Scientist: The target is a bacterial cytoplasmic protein, or possibly one domain of it. The site is a glycine-rich loop and its flanking helices, and the design is a 92-residue minibinder.

Target: MKDHTHDFVEDYTGLVGYGLDRDTDEATVQFYLQKFSDDVCMRKILPRMEQKDLDTVFELISELLRKHFSEPEYHAVFLKDESHGS

Starting binder: SEEYRKMLERRLHLAQAMIGFLKELKEKGDVDGAIANFFEKNPDLASPEIDDDLRLQVEVAGRFKTLKAGIDVHVGKLEKIEERHKEELKKV

Computed backbone of the complex, before any changes:
Amino acid sequence: MKDHTHDFVEDYTGLVGYGLDRDTDEATVQFYLQKFSDDVCMRKILPRMEQKDLDTVFELISELLRKHFSEPEYHAVFLKDESHGS
Amino acid sequence: SEEYRKMLERRLHLAQAMIGFLKELKEKGDVDGAIANFFEKNPDLASPEIDDDLRLQVEVAGRFKTLKAGIDVHVGKLEKIEERHKEELKKV
Repeated sequence: MKDHTHDFVEDYTGLVGYGLDRDTDEATVQFYLQKFSDDVCMRKILPRMEQKDLDTVFELISELLRKHFSEPEYHAVFLKDESHGS
Repeated sequence: SEEYRKMLERRLHLAQAMIGFLKELKEKGDVDGAIANFFEKNPDLASPEIDDDLRLQVEVAGRFKTLKAGIDVHVGKLEKIEERHKEELKKV
């Protein structure tokens, strides 16, 4: 079974639109991130990006992970590298 | 604070603009026309700094709406957001 899934963007039928209210902002960001991370989208866009585009995206992701996750959460949820039943 | 008030005013304006956009889309079914009218009717929502981001949002909302959910449901949600912002602005 795969460790990573994108069920939200496939099943979401609610409101999308950034700047409307906090709950809609959260759903919109999740919706955009899952659509952006599609393999076809990424395969097309990554070779077109400048180094500063890559830096901007990587630095944002790295900052948010450090700011909002404890070390155990980071390993359990993002890395999924807890080898309890390897 | 003045920054908080300006944020609420923009959120309210955007909600109102999106309601108009979706109602027009429901009536006419012309996504490209509704997008063009959105920007024509709401010139003060766009600025040089954010115009491309706002255009993307309106295009995504219009095309997602067509594929996934009934327009009336989304208009209803926007109207609740509009009312909350109006009420919050009275407190500021």

Colleague: The target loop runs from Y12 to D21, and the following helix supplies D25, F31, Y32 and K35. All structures here are modelled, so every effect on binding is a prediction rather than a measurement.

Scientist: In binder helix 1, L14 rests against target G19 and L20, while R84 in helix 4 forms a salt bridge with target D21. Is L14→D + R84→K favourable?

Colleague: No, it is predicted to be highly unfavourable, and the starting design remains the current lead. No reliable binding arrangement emerges. Placing a charge against a leucine is a plausible cause, though the two mutations aren't separated.

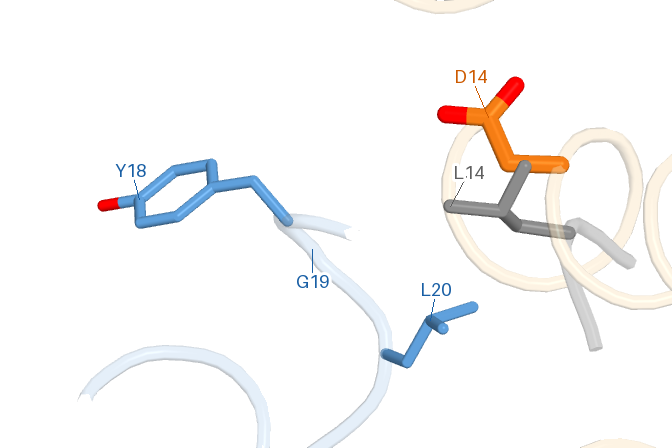
L14→D beside target Y18, G19 and L20, with the old side chain gray, the new one orange and target residues blue. Only one of the repeated predictions is pictured each time, with dashes for its possible hydrogen bonds; the discussion ignores those that don't recur across predictions.

Scientist: Binder H74, in helix 4, hydrogen-bonds to the backbone of target T13, and R84 pairs with target D21. Does H74→W + R84→A weaken binding?

Colleague: No, it greatly strengthens predicted binding, and this mutant becomes the current lead. W74 keeps the hydrogen bond and adds packing against target L15, while A84 makes no lasting contact. The binder shifts: R11 and M18 gain target L20, R11 bonds to target G19's backbone, and Q57 leaves target Y18. Better coverage of the loop's leucines may explain the pair's gain.

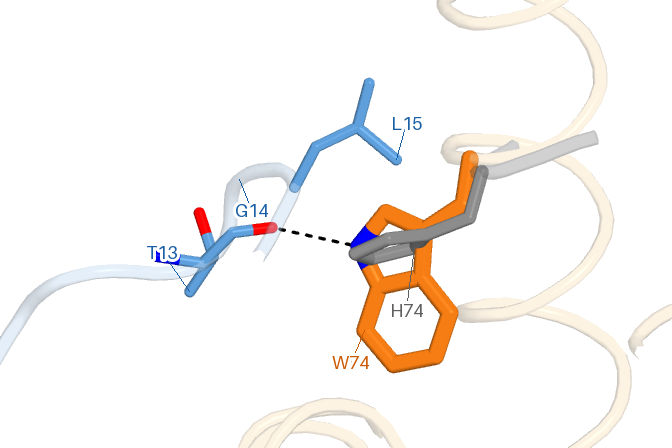
H74→W beside target T13, G14 and L15.

Scientist: Binder L14 covers target G19 and L20, and its neighbour A15 only grazes that leucine. Where does L14→A + A15→R land relative to the current lead?

Colleague: Far below it in the predictions. R15 reaches target L20 and bonds to its backbone, but A14 hardly meets the loop, and binder L78, I81 and H85 lose their hold on L20. Arginine seems a poor substitute for that enclosure.

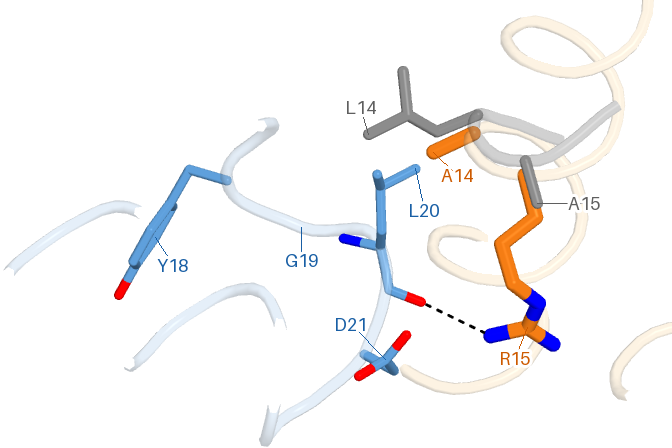
L14→A + A15→R beside target Y18, G19, L20 and D21.

Scientist: Binder L78, in helix 4, touches target L15 and L20. Would you keep L78→W or drop it?

Colleague: Drop it; predicted binding suffers badly. The complex is too uncertain for its contacts to be read. Tryptophan may be too bulky for the space beside those leucines.

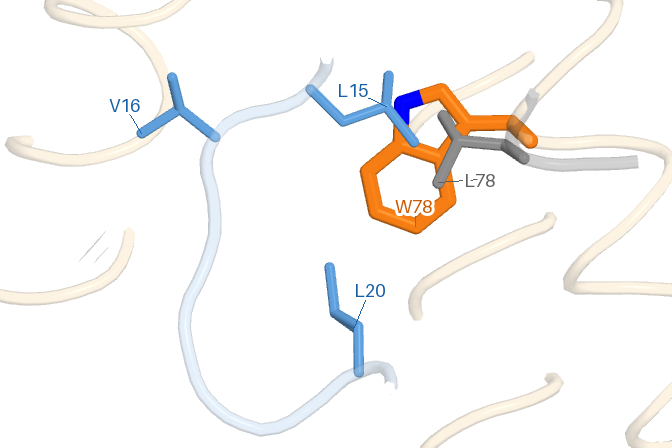
L78→W beside target L15, V16 and L20.

Scientist: R11 in binder helix 1 lies along target G19 to D21, bonds to G19's backbone and forms a salt bridge with D25. Binder K77, in helix 4, touches target L15. Is R11→I + K77→T favourable?

Colleague: No, the prediction is strongly unfavourable. T77 still meets target L15, but I11 retains only target L20, and binder L14 and H85 lose loop contacts too. I suspect the missing arginine, since an isoleucine side chain offers neither charge nor hydrogen bonds.

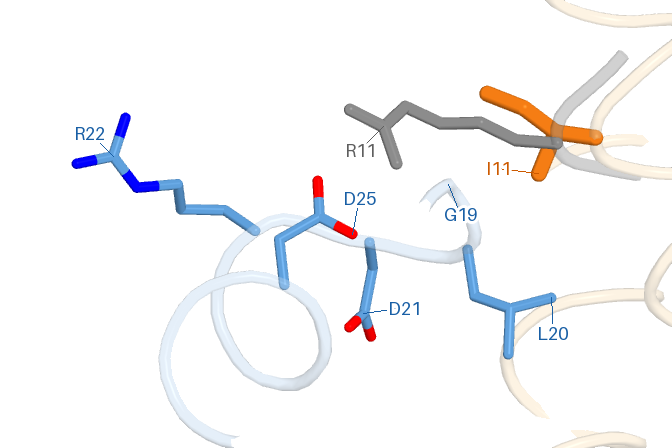
R11→I beside target G19, L20, D21, R22 and D25.

Scientist: E49, in binder helix 3, just brushes target Y32. Does E49→W weaken binding?

Colleague: Yes, it is predicted to. W49 is scarcely in touch with target Y32 either, so the contacts don't explain the decline.

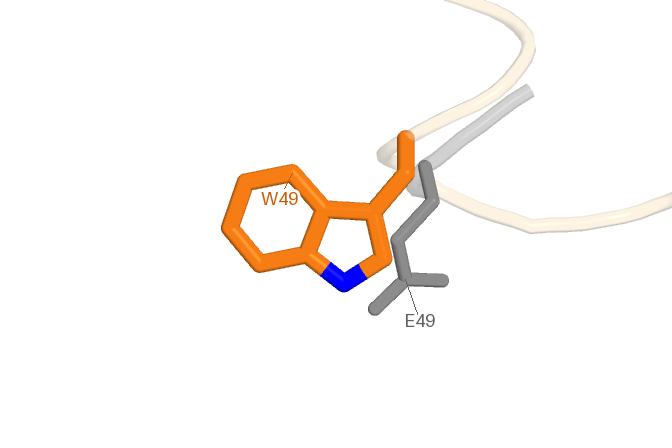
E49→W, with no target residue near enough to be drawn.

Scientist: Further along that helix, binder L56 nestles against target F31, Y32 and K35. Where does L56→F land?

Colleague: Below the current lead in predicted binding. Of those partners, F56 keeps only Y32. The binder shifts, with its Q57 taking over target G17 and Y18 from its D53. The rigid ring probably cannot fit where leucine does.

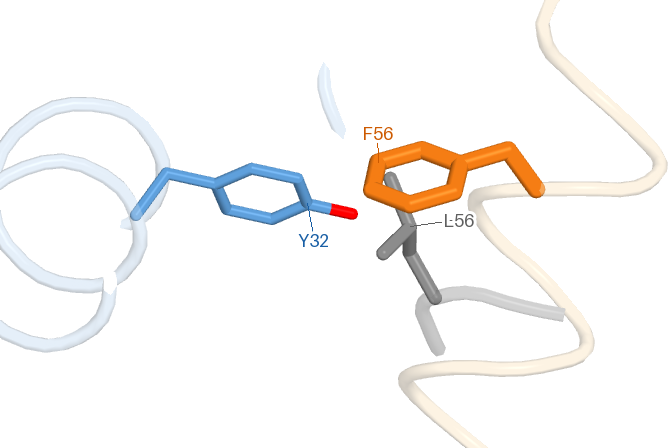
L56→F beside target Y32, with the old binder laid onto the new pose.

Scientist: Binder L14 sits on target G19 and L20, while W74 bonds to target T13 and covers L15. Would you keep L14→V + W74→Y?

Colleague: Drop it; modelled binding suffers. Y74 bonds to the backbones of target T13 and G14, but binder V14 and R11 lose target G19, and Q57 loses its bond to target G14. The shorter valine may loosen that end of the interface, though either mutation could be responsible.

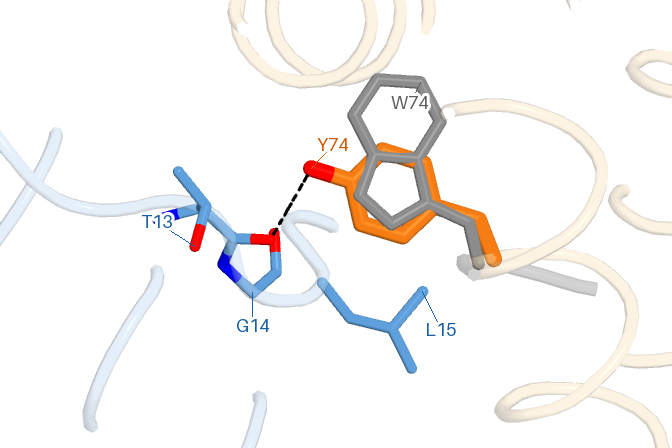
W74→Y beside target T13, G14 and L15.

Scientist: Binder L56 meets target F31, Y32 and K35, and F64, in a binder loop, leans on target T13. Is L56→H + F64→S favourable?

Colleague: No, it is computed to be very unfavourable. H56 touches target V16 instead of the helix, and S64 has no stable partner. Binder D53, Q57 and R63 also lose contacts. Making both positions polar probably removes useful hydrophobic packing.

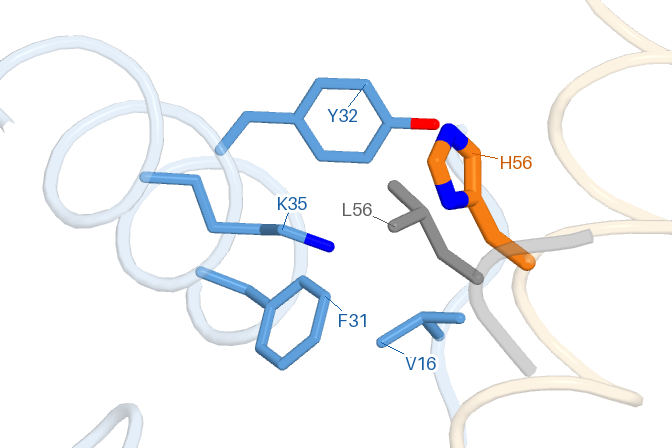
L56→H beside target V16, F31, Y32 and K35.

Scientist: Binder W74 has its hydrogen bond to target T13 and its packing against L15. Does W74→L weaken binding?

Colleague: No, it strengthens predicted binding, so the current lead now carries L74 with A84. The hydrogen bond goes, as does binder R63's contact with target T13, but L74 lies against target G14 and L15. Binder L56, V60 and K77 gain target V16, Y12 and G14, respectively. A compact hydrophobic side chain seems to let the loop settle closer, outweighing the lost bond.

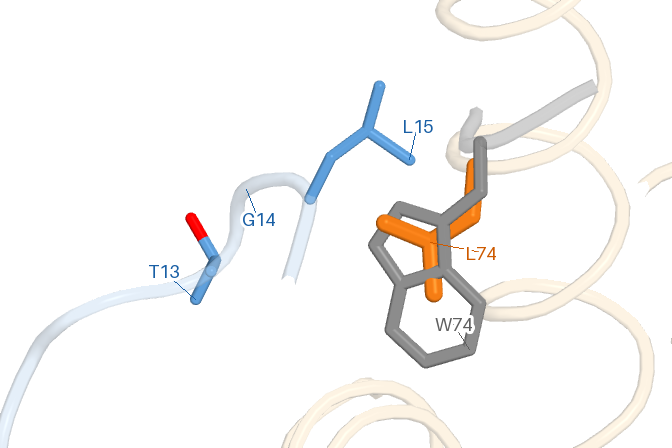
W74→L beside target T13, G14 and L15.

Scientist: D53, in binder helix 3, touches target G17 and Y32, and hydrogen-bonds to Y32 and the backbone of Y18. Binder F64 rests on target T13. Where does D53→H + F64→N land?

Colleague: Far below the current lead, by prediction. H53 still touches those target residues, but the bond to Y18 and the one from its own backbone to Y32 disappear. N64 makes no persistent contact. Both losses may contribute.

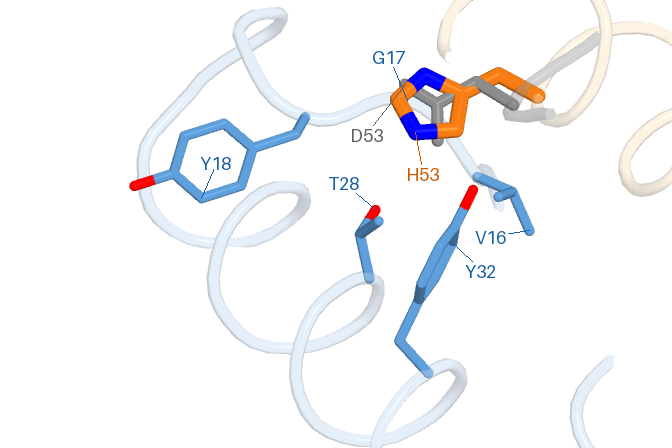
D53→H beside target V16, G17, Y18, T28 and Y32.

Scientist: Take binder D53 alone, with its bonds to target Y18 and Y32. Would you keep D53→Y?

Colleague: Drop it; binding is expected to suffer. Y53 spreads over target V16, G17 and Y18 without those hydrogen bonds, while binder D52 loses target Y32 and V60 loses target Y12. This spot appears to suit a small hydrogen-bond acceptor better than a ring.

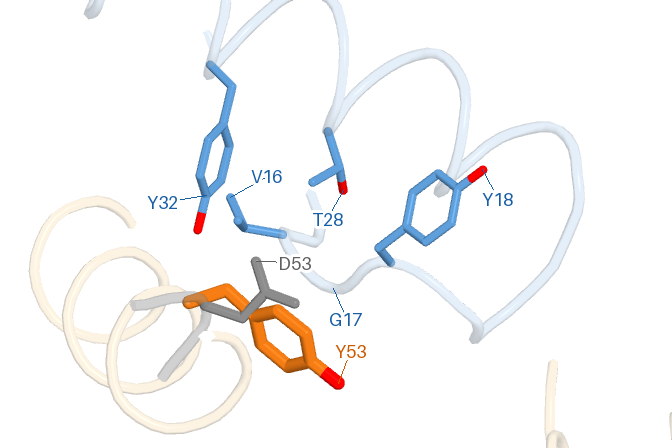
D53→Y beside target V16, G17, Y18, T28 and Y32.

Scientist: Binder F64 lies against target T13. Is F64→Y favourable?

Colleague: It is predicted to be neutral, so the current lead keeps F64. Tyrosine preserves the packing and adds a bond to target T13's backbone. That bond may only repay the cost of taking its hydroxyl out of water.

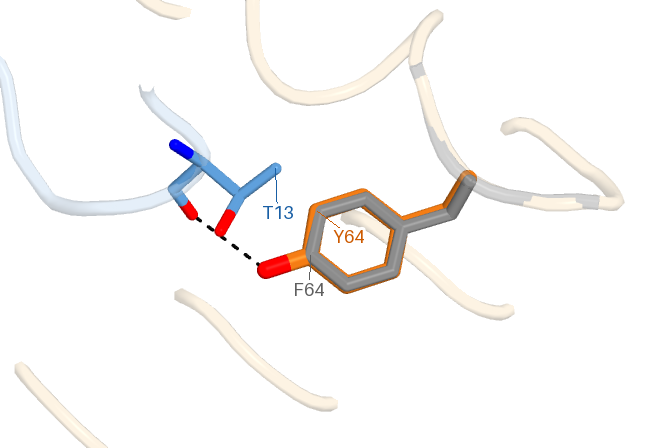
F64→Y beside target T13.

Scientist: Binder A15 skims target L20. R63, in binder helix 3, bonds to the backbones of target V9 and Y12 and touches F31. Does A15→I + R63→M weaken binding?

Colleague: Yes, predicted binding falls sharply. I15 gains packing against target L20, but M63 meets only target D11, and binder R11 loses target G19. Methionine cannot donate arginine's hydrogen bonds, and isoleucine may crowd the loop; either could matter.

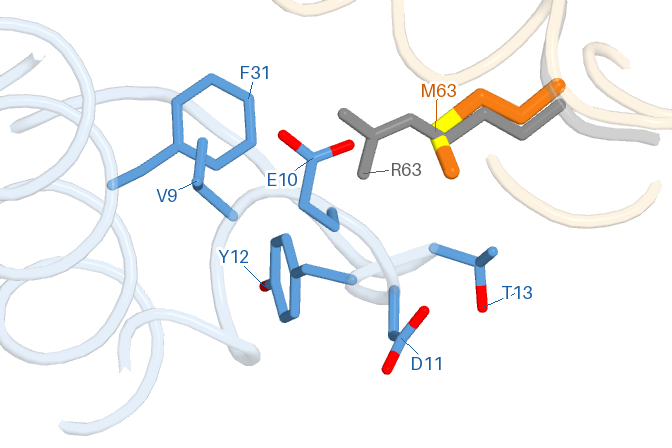
R63→M beside target V9 through T13 and F31.

Scientist: D52, in binder helix 3, touches target Y32, and binder L78 spans target L15 and L20. Where does D52→E + L78→A land?

Colleague: On par in the predictions, so neither mutation is carried forward. E52 keeps target Y32, while A78 keeps target L15 and gives up L20. A smaller residue at 78 looks tolerable, unless the glutamate is masking a cost.

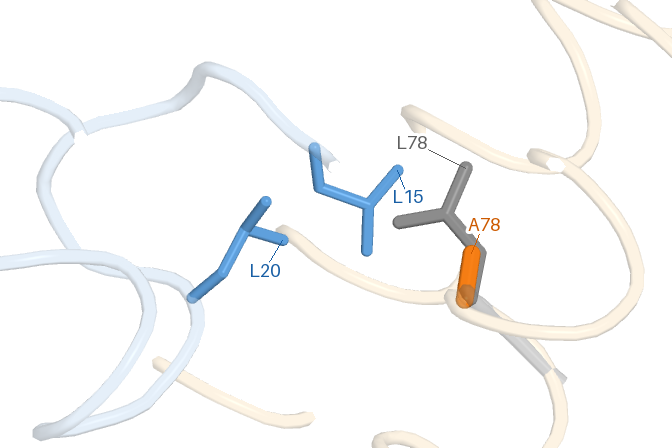
L78→A beside target L15 and L20.

Scientist: With L74 now in the binder, L78 still contacts target L15 and L20. Would you keep L78→W in this setting?

Colleague: Drop it; predicted binding again suffers greatly. W78 touches both leucines, but binder R11 loses target G19, D21 and the D25 salt bridge, despite gaining a bond to L20's backbone. The bulk probably disturbs how the loop sits against helix 1.

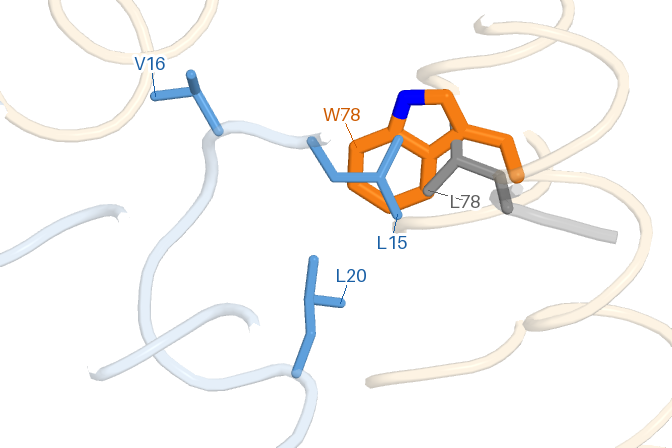
L78→W beside target L15, V16 and L20.

Scientist: Q57, in binder helix 3, bonds to the backbones of target G14 and V16 and lies against L15 and V16. Is Q57→Y favourable?

Colleague: No, it is modelled as highly unfavourable. Y57 keeps the packing and the bond to target V16, but loses the one to G14. Binder R11 also loses target G19. Glutamine's slim amide can both donate and accept hydrogen bonds, and likely fits this backbone better than a large ring.

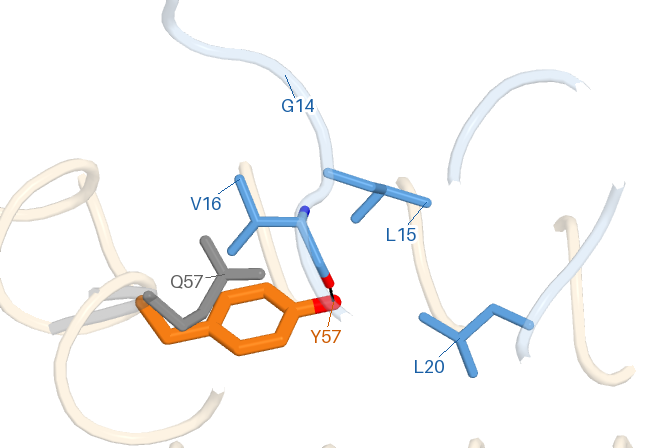
Q57→Y beside target G14, L15, V16 and L20.

Scientist: Binder R63 holds target V9, Y12 and F31, and binder L78 meets target L15 and L20. Does R63→N + L78→A weaken binding?

Colleague: Yes, according to the prediction. N63 preserves the backbone bonds but loses target F31, A78 loses target L20, and binder Q57 loses its bond to target G14. Since A78 is tolerated alongside E52, the shortened residue at 63 is the likelier cause.

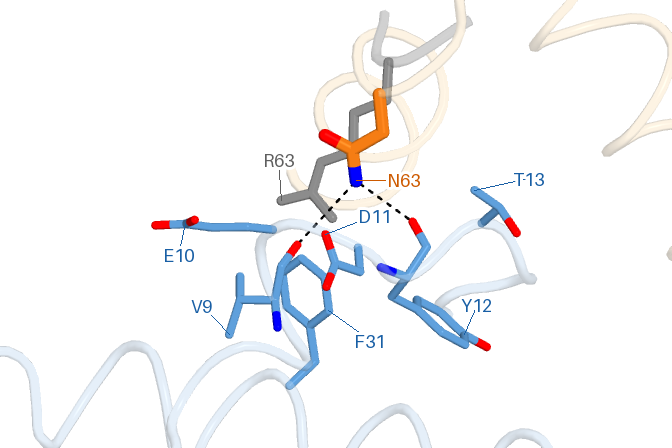
R63→N beside target V9 through T13 and F31.

Scientist: Which design comes out best overall?

Colleague: The one carrying H74→L + R84→A relative to the start. Its predicted binding is far better, and its interface is modelled with confidence.

Final binder: SEEYRKMLERRLHLAQAMIGFLKELKEKGDVDGAIANFFEKNPDLASPEIDDDLRLQVEVAGRFKTLKAGIDVLVGKLEKIEEAHKEELKKV

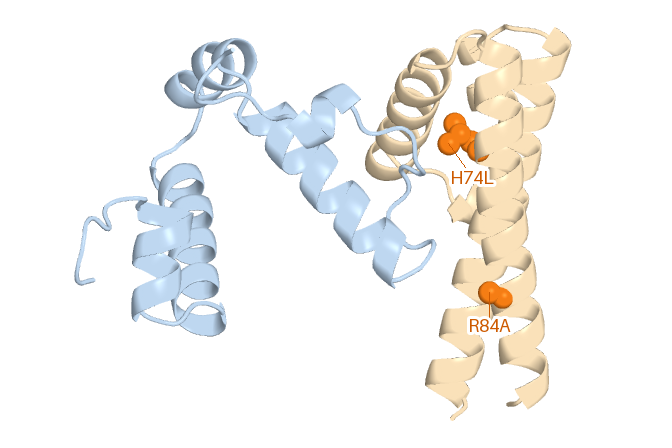
The whole final complex, with the target pale blue, the binder pale orange and the changed side chains, L74 and A84, as orange spheres.

Scientist: So what does this target want from a binder?

Colleague: The predictions favour hydrophobic cover for target L15 and L20, supplied by binder L14, M18, L74, L78 and I81. At 74, leucine does better than tryptophan, and the starting salt bridge from 84 appears dispensable. Against the target helix, they favour leucine at 56, with V60 helping to cover target F31. Position 64 accepts phenylalanine or tyrosine.

Around that packing, they favour polar binder side chains that meet the target's exposed backbone: R11 at target G19, with its salt bridge to D25; D53 at target Y18, also bonding to Y32; Q57 at target G14 and V16; and R63 at target V9 and Y12, long enough to reach F31 too.

They argue against tryptophan at binder 49 or 78 and aromatic rings at 53, 56 or 57. Shrinking or charging 14, enlarging 15, replacing either of those arginines and putting small polar residues at 64 also look risky, though that evidence comes from paired mutations. An added contact is no guarantee of better predicted binding, especially when it displaces others.